Q: The target is an alpha/beta hydrolase fold-3 protein from Actinomyces, possibly a single domain of it: MGNASNVDDERCLLVLPGLNYPAQLPGLYLPMRALSLEGWKVFHGQWELADLSAPERRAAVSEAAAEFVCRTAGAGRRLIMAKSLGTLAAGCAADHAIPAVWVTPLLRDDRCVRDIARSSAPALLVAGSRDWAWDDAAARRTGKRRLQLGTCDHALLTGDWREEVEMLEVLTSAVADFARDFTCVNSGV

The starting design is a 66-residue minibinder: MPETVTVRYNGREVEGTQLRFEADDDGSFYFSEIDARVGDEVLRFFRPERRISRGQWVTTYLIVAD

A model of the two together, with the target as the first chain:
Amino acid sequence: MGNASNVDDERCLLVLPGLNYPAQLPGLYLPMRALSLEGWKVFHGQWELADLSAPERRAAVSEAAAEFVCRTAGAGRRLIMAKSLGTLAAGCAADHAIPAVWVTPLLRDDRCVRDIARSSAPALLVAGSRDWAWDDAAARRTGKRRLQLGTCDHALLTGDWREEVEMLEVLTSAVADFARDFTCVNSGV
Amino acid sequence: MPETVTVRYNGREVEGTQLRFEADDDGSFYFSEIDARVGDEVLRFFRPERRISRGQWVTTYLIVAD
């Protein structure tokens, strides 16, 4: 029975996939790998939701996020990184004040926008200029930091592989910096 | 005692050991905690399963590396 699992140096990351963008694709895998190498314990979601309605998809995403919260109640630091459909976890992040990186967030879903905006925790919204799910007015209403990934579309693609590699590095670096800057727990308290 | 169960990982079925199983009173929600070997690693799978309609279930996995 080790005390280390409940000390405030335990850092837990939740990675939530999109509908057709599993955690093993580069836009999630590379940031996940970067944080794992820095000592984060990584939980990643896996699901097959294509045949479900939108409310059912939202319920499934919420279920996965709730399970993460349950399993990490004693963690000193928690971070959520989610892509597209996975950004429907924003309600859970807000309810538990968990910092988040929302990649290609569903900004045309009013509930998603409200949940991002109401969170007291830091968040970073990331998308390219050709992302169909991006709504600039909605992003501004959230009051959260924003990062544009060049001309990437919703799949983080531009059609130029060198540019795509560059944008993945920008994304990965931004997630690593966000995790360092915005999830630190003051253990001196 | 530990039951052998199958989980899905990256589109493949893998065999694991069920460490914990819970069910709600009306049979509409199950939860499993499973260890499965994938390559050289043992991964922990948390698997909530929820009934969403007659004959339709949603299974989600929360998978922990390390």
């Amino acid at each position: 029975m080790g005390n280390a699992s409940n000390v405030d140096d335990e850092r837990c990351l939740l990675v939530l996939p999109g509908l057709n963008y599993p955690a093993q694709l580069p836009g999630l895998y590379l940031p996940m790998r970067a944080l794992s190498l820095e000592g984060w314990k990584v939980f990643h979601g896996q699901w097959e939701l294509a045949d479900l309605s939108a409310p059912e998809r939202r319920a499934a995403v919420s279920e996965a996020a709730a399970e993460f919260v349950c399993r990490t109640a004693g963690a000193g630091r928690r971070l959520i990184m989610a892509k597209s459909l996975g950004t429907l976890a924003a309600g859970c992040a807000a309810d538990h004040a968990i910092p988040a990186v929302w990649v290609t967030p569903l900004l045309r879903d009013d509930r998603c926008v409200r949940d991002i905006a109401r969170s007291s925790a830091p968040a970073l919204l990331v998308a390219g200029s050709r992302d169909w799910a991006w709504d600039d007015a909605a992003a501004r209403r959230t009051g959260k930091r924003r990062l544009q990934l060049g001309t990437c579309d919703h799949a983080l693609l531009t059609g130029d592989w060198r540019e795509e590699v560059e944008m993945l590095e920008v994304l990965t670096s931004a997630v690593a910096d966000f995790a360092r800057d915005f999830t630190c727990v003051n253990s001196g308290v | 005692m530990p039951e052998t169960v199958t989980v899905r990982y990256n589109g493949r079925e893998v065999e694991g050991t069920q460490l914990r199983f819970e069910a709600d009173d009306d049979g509409s929600f199950y939860f499993s905690e499973i260890d499965a070997r994938v390559g050289d690693e043992v991964l922990r799978f948390f698997r909530p399963e929820r009934r969403i309609s007659r004959g339709q279930w949603v299974t989600t996995y929360l998978i922990v590396a390390d």

How does it sit on the target?

A: The binder's fifth strand pairs with a target strand, with backbone hydrogen bonds from binder Y61, I63 and A65 to target Q46, H44 and V42. Beside this pairing, side chains from the binder's third and fourth strands lie against the target helix carrying E63, E67 and R71. All structures and outcomes here come from computation, not from measurement.

Q: The first trial is R50Q. Binder R50, on strand four, forms a salt bridge with target E63. Is the variant predicted to improve on the incumbent, which is the starting design?

A: No, it is a large step backward, with no reliable pose predicted. Glutamine is shorter and uncharged, so the loss of the salt bridge is the likely cause.

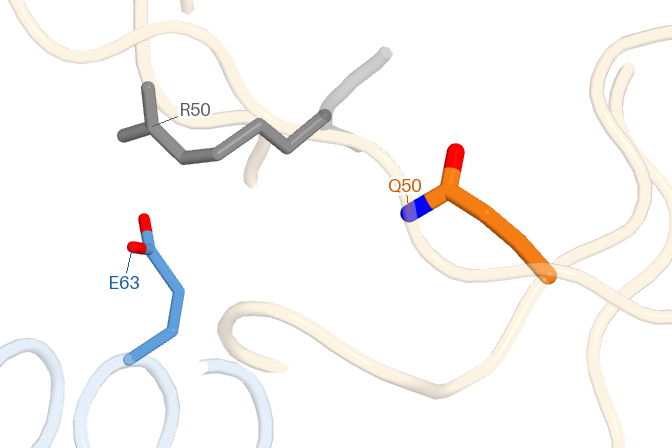
R50Q laid onto the earlier design's pose near target E63, with the old side chain gray, the new one orange and target residues blue. In every panel, a dashed line is a polar contact in that particular model; the description keeps to bonds found in a majority of the models.

Q: Binder R20, on strand two, sits near the like charge of target R71. Does R20P give better predicted affinity?

A: No, far poorer, and the binder's placement becomes uncertain. Proline removes the repulsion, but it lacks a backbone NH and fits strands badly, so it probably disrupts the binder's sheet.

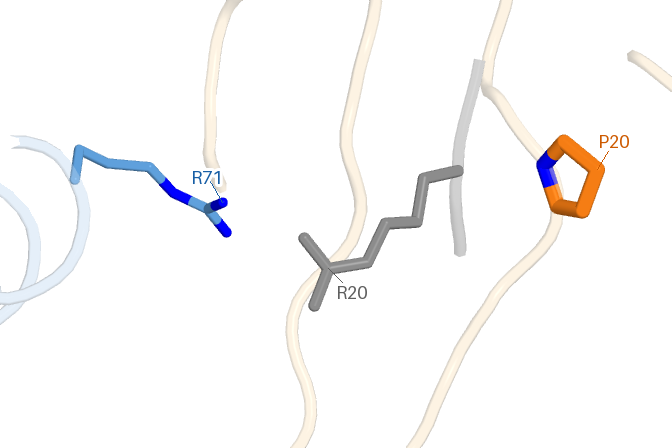
R20P laid onto the earlier design's pose, with target R71.

Q: Binder F31, on strand three, rests against target E67 and R71. Is F31Y likely to harm binding?

A: Yes, it is predicted to be harmful. The tyrosine keeps contact with E67 and hydrogen bonds to both residues, while binder E33 gains a salt bridge to R71. These gains do not explain the decline, though the ring's lost packing on R71 may matter.

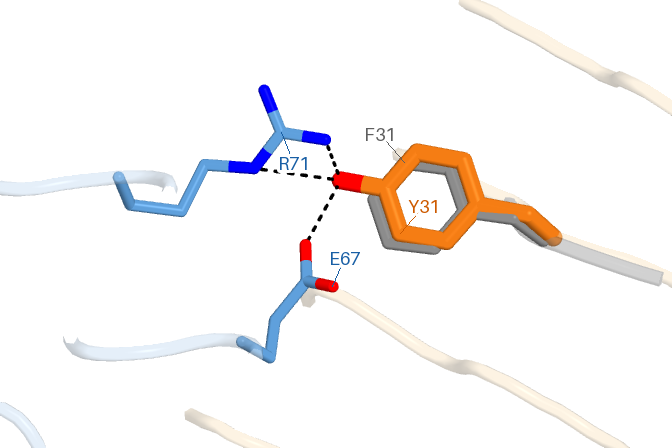
F31Y with target E67 and R71.

Q: Binder R8, on strand one, makes a backbone hydrogen bond to target Q46. Should R8H be considered a downgrade?

A: No, it is essentially a lateral move in the predictions. Histidine keeps that bond, which presumably depends little on the side chain. The incumbent stays.

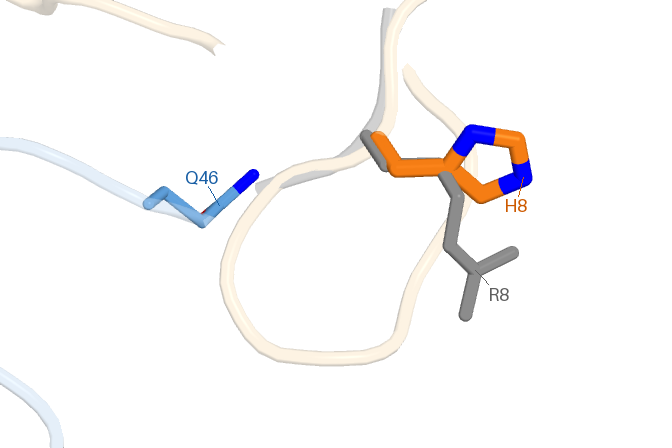
R8H with target Q46.

Q: R50K puts lysine in place of the binder arginine that pairs with target E63. Does it bind more or less avidly?

A: Less avidly, as modelled, though it falls less far than R50Q. Lysine keeps the charge but finds no lasting target contact. Together, the two trials suggest that charge helps, but that holding E63 takes arginine's reach and broad guanidinium group.

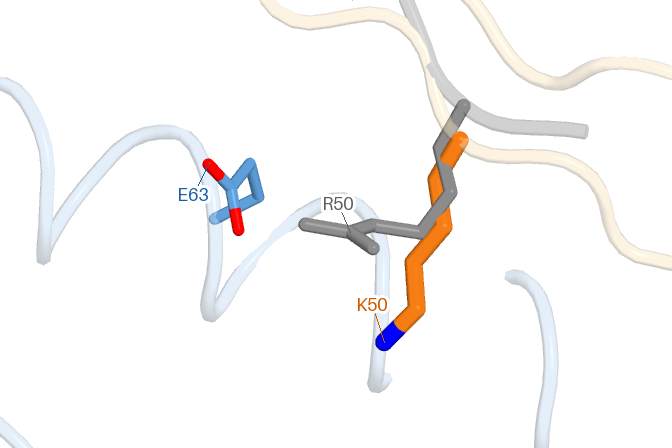
R50K with target E63.

Q: F31G removes the binder ring lying on target E67 and R71. Is this a stronger binder or a weaker one?

A: A much weaker one by prediction, with no dependable pose. Glycine offers no packing surface and may also loosen the strand. Since tyrosine loses ground too, the position seems to favor a plain nonpolar ring.

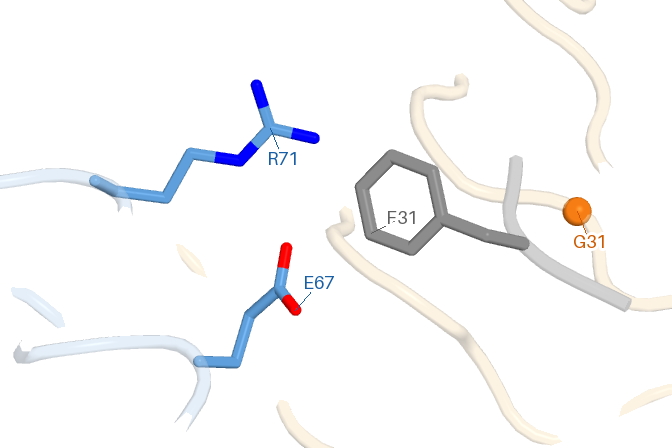
F31G with target E67 and R71.

Q: Binder F29, on strand three, only grazes target E63. Is F29L predicted to be an improvement?

A: No, it is a major step backward, and the complex has no trustworthy arrangement. So faint a contact cannot account for that. The ring may support the binder's fold or position neighboring side chains.

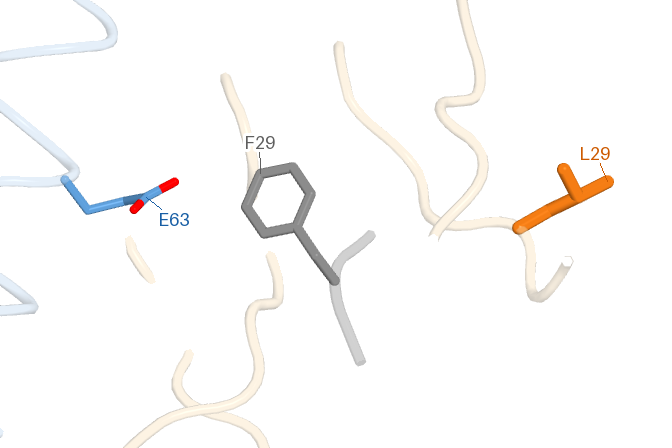
F29L laid onto the earlier design's pose, with target E63.

Q: Binder T60, on strand five, leans on target W47. Does T60V give better affinity?

A: Yes, better predicted affinity, and T60V becomes the incumbent. The valine nestles against A60 and A64 of the target helix. It has nearly threonine's shape, with a methyl replacing the hydroxyl, which probably suits this small nonpolar patch.

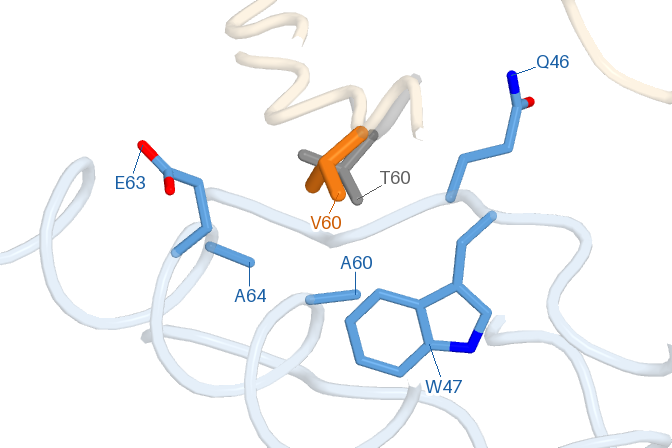
T60V with target Q46, W47, A60, E63 and A64.

Q: Binder P48, on strand four, touches target E63. Is P48M, added to T60V, likely to be harmful?

A: No, it is predicted to be beneficial, and the incumbent is now T60V/P48M. Methionine lies against both E63 and E67, although binder N10 loses its hydrogen bond to target Q24. The flexible chain plausibly covers the glutamates' nonpolar stems, and removing proline may also steady the strand.

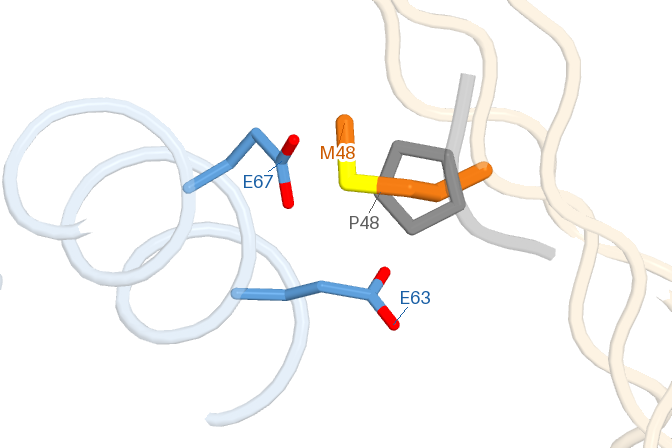
P48M with target E63 and E67.

Q: Binder L62, on strand five, sits against target F43, E67 and F68. Is L62F a downgrade?

A: Yes, a severe predicted downgrade. The ring keeps those partners and adds target L14 and A64. Elsewhere, binder N10, E22 and F29 gain contacts with target Q24, R71 and E63, respectively. However, binder V60 comes off both target alanines and binder M48 leaves E63. The larger ring probably acts as a wedge, displacing neighbors that fit well.

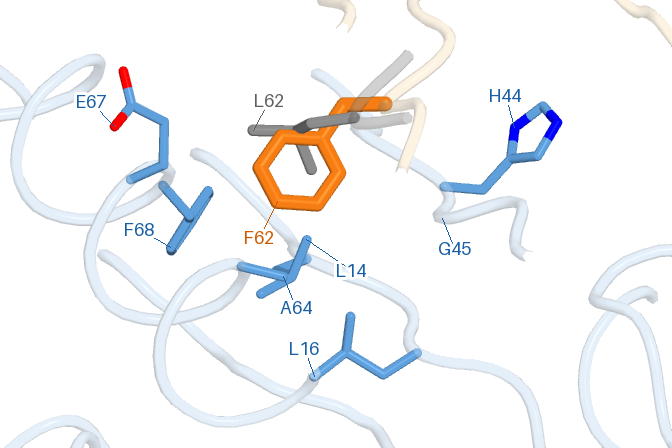
L62F with target L14, L16, H44, G45, A64, E67 and F68.

Q: Binder P2, in a loop, has no consistent contact with the target. Does P2A bind more or less avidly?

A: About equally avidly in the predictions. Alanine makes no stable contact either, as fits a position away from the interface.

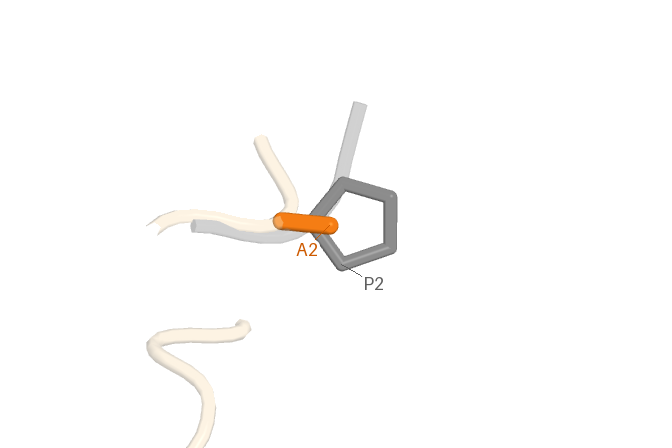
P2A, with no target residue close enough to be drawn.

Q: Binder V14, on strand two, also has no regular target partner. Is V14I a stronger binder or a weaker one?

A: Neither; it is predicted to bind equivalently. Isoleucine stays clear of the target and, being branched like valine, probably suits the strand equally well.

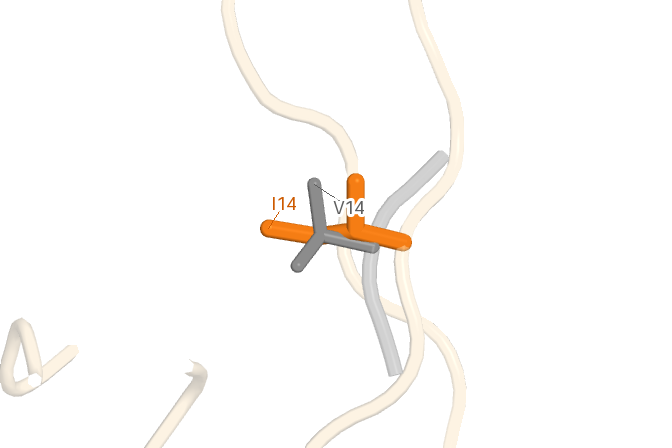
V14I, with no target residue near enough to be drawn.

Q: Binder Y9, on strand one, brushes target Q24, H44 and Q46. Is Y9F predicted to improve on the incumbent?

A: No, they are roughly equal. Phenylalanine still skims H44 and Q46, binder N10 regains its hydrogen bond to Q24, and binder F29 settles against target E63. The hydroxyl appears dispensable, and the incumbent stays.

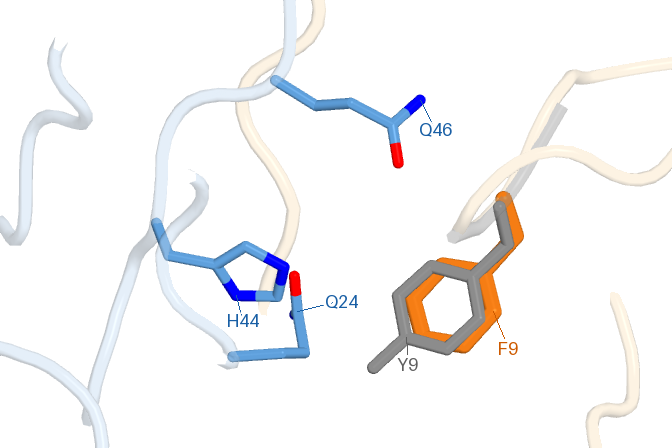
Y9F with target Q24, H44 and Q46.

Q: Binder F46, on strand four, rests on target R71 in the incumbent. Does F46W give better affinity?

A: No, predicted affinity is about equal. Tryptophan keeps R71 and reaches target F43. Binder E22 gains a salt bridge to R71, and binder F29 meets target E63 and E67. Meanwhile, binder N10, F31 and M48 lose their packing against target Q24, E67 and E63, respectively. The gains and losses seem to cancel.

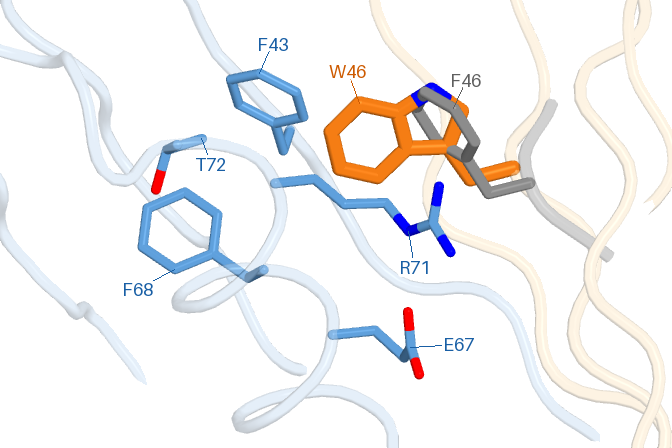
F46W with target F43, E67, F68, R71 and T72.

Q: Binder V64, on strand five, lies against target K41 and F43. Is V64L likely to be harmful?

A: No, it is predicted to be neutral. Leucine keeps both partners, binder E33 pairs with target R71, and binder F46 touches target F43. There seems to be room for a larger side chain but no reward for it, so valine stays.

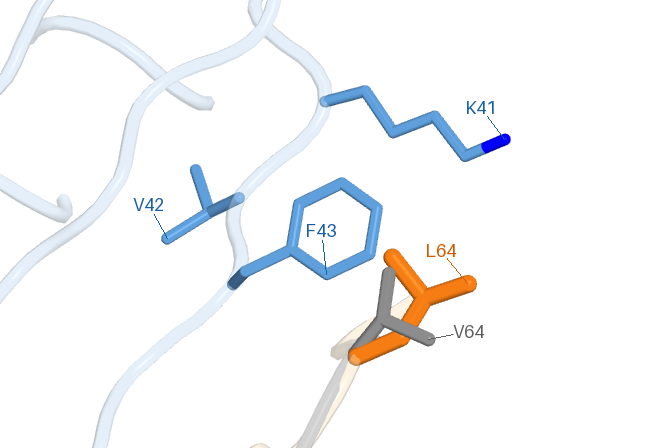
V64L with target K41, V42 and F43.

Q: Binder V60 covers target A60 and A64. Should V60A be considered a downgrade?

A: Yes, a predicted downgrade. The new alanine reaches target A60 but not A64, and binder N10 loses its packing on target Q24. With threonine also behind valine, the patch appears to need both nonpolar character and enough bulk to span it.

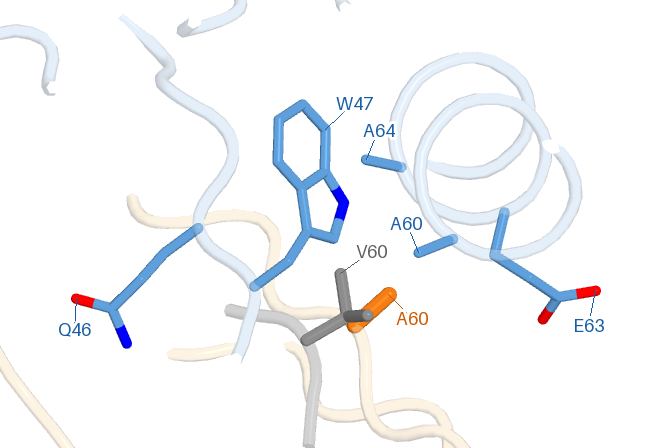
V60A with target Q46, W47, A60, E63 and A64.

Q: Which design is best overall?

A: T60V/P48M, which has a confidently modelled interface and is predicted to bind far better than the start: MPETVTVRYNGREVEGTQLRFEADDDGSFYFSEIDARVGDEVLRFFRMERRISRGQWVTVYLIVAD

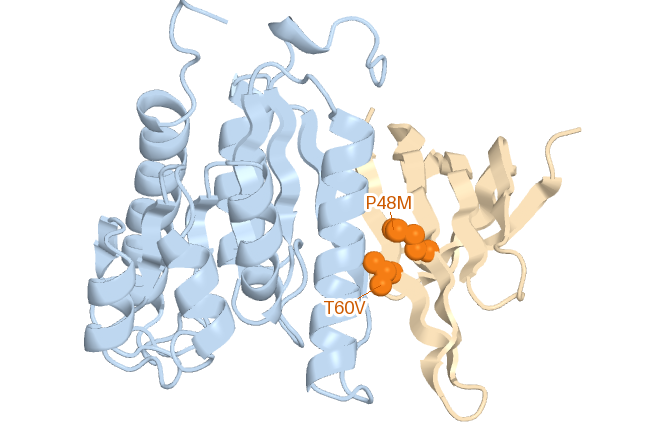
The whole final complex, with the target pale blue, the binder pale orange and the side chains that differ from the start as orange spheres.

Q: What does this target want from a binder?

A: The predictions favor a strand paired with target V42, H44 and Q46, with well-fitted nonpolar side chains beside it. On the binder, that means valine at 60 over the target's two alanines, leucine at 62 against target F43, E67 and F68, and methionine at 48 along target E63 and E67. Binder position 31 does best with phenylalanine, while 46 accepts phenylalanine or tryptophan, and 64 valine or leucine.

They also favor keeping binder F29 and R50, with a caveat: both were tested only in the starting design, and R50's salt bridge is not among the final design's contacts. Binder positions 2, 8, 9 and 14 tolerate the mutations tried.

The predictions disfavor proline at binder position 20, glycine or tyrosine at 31, alanine at 60 and phenylalanine at 62. Extra contacts alone are a poor guide, since F31Y adds hydrogen bonds and L62F adds packing partners, yet both are predicted to bind more weakly.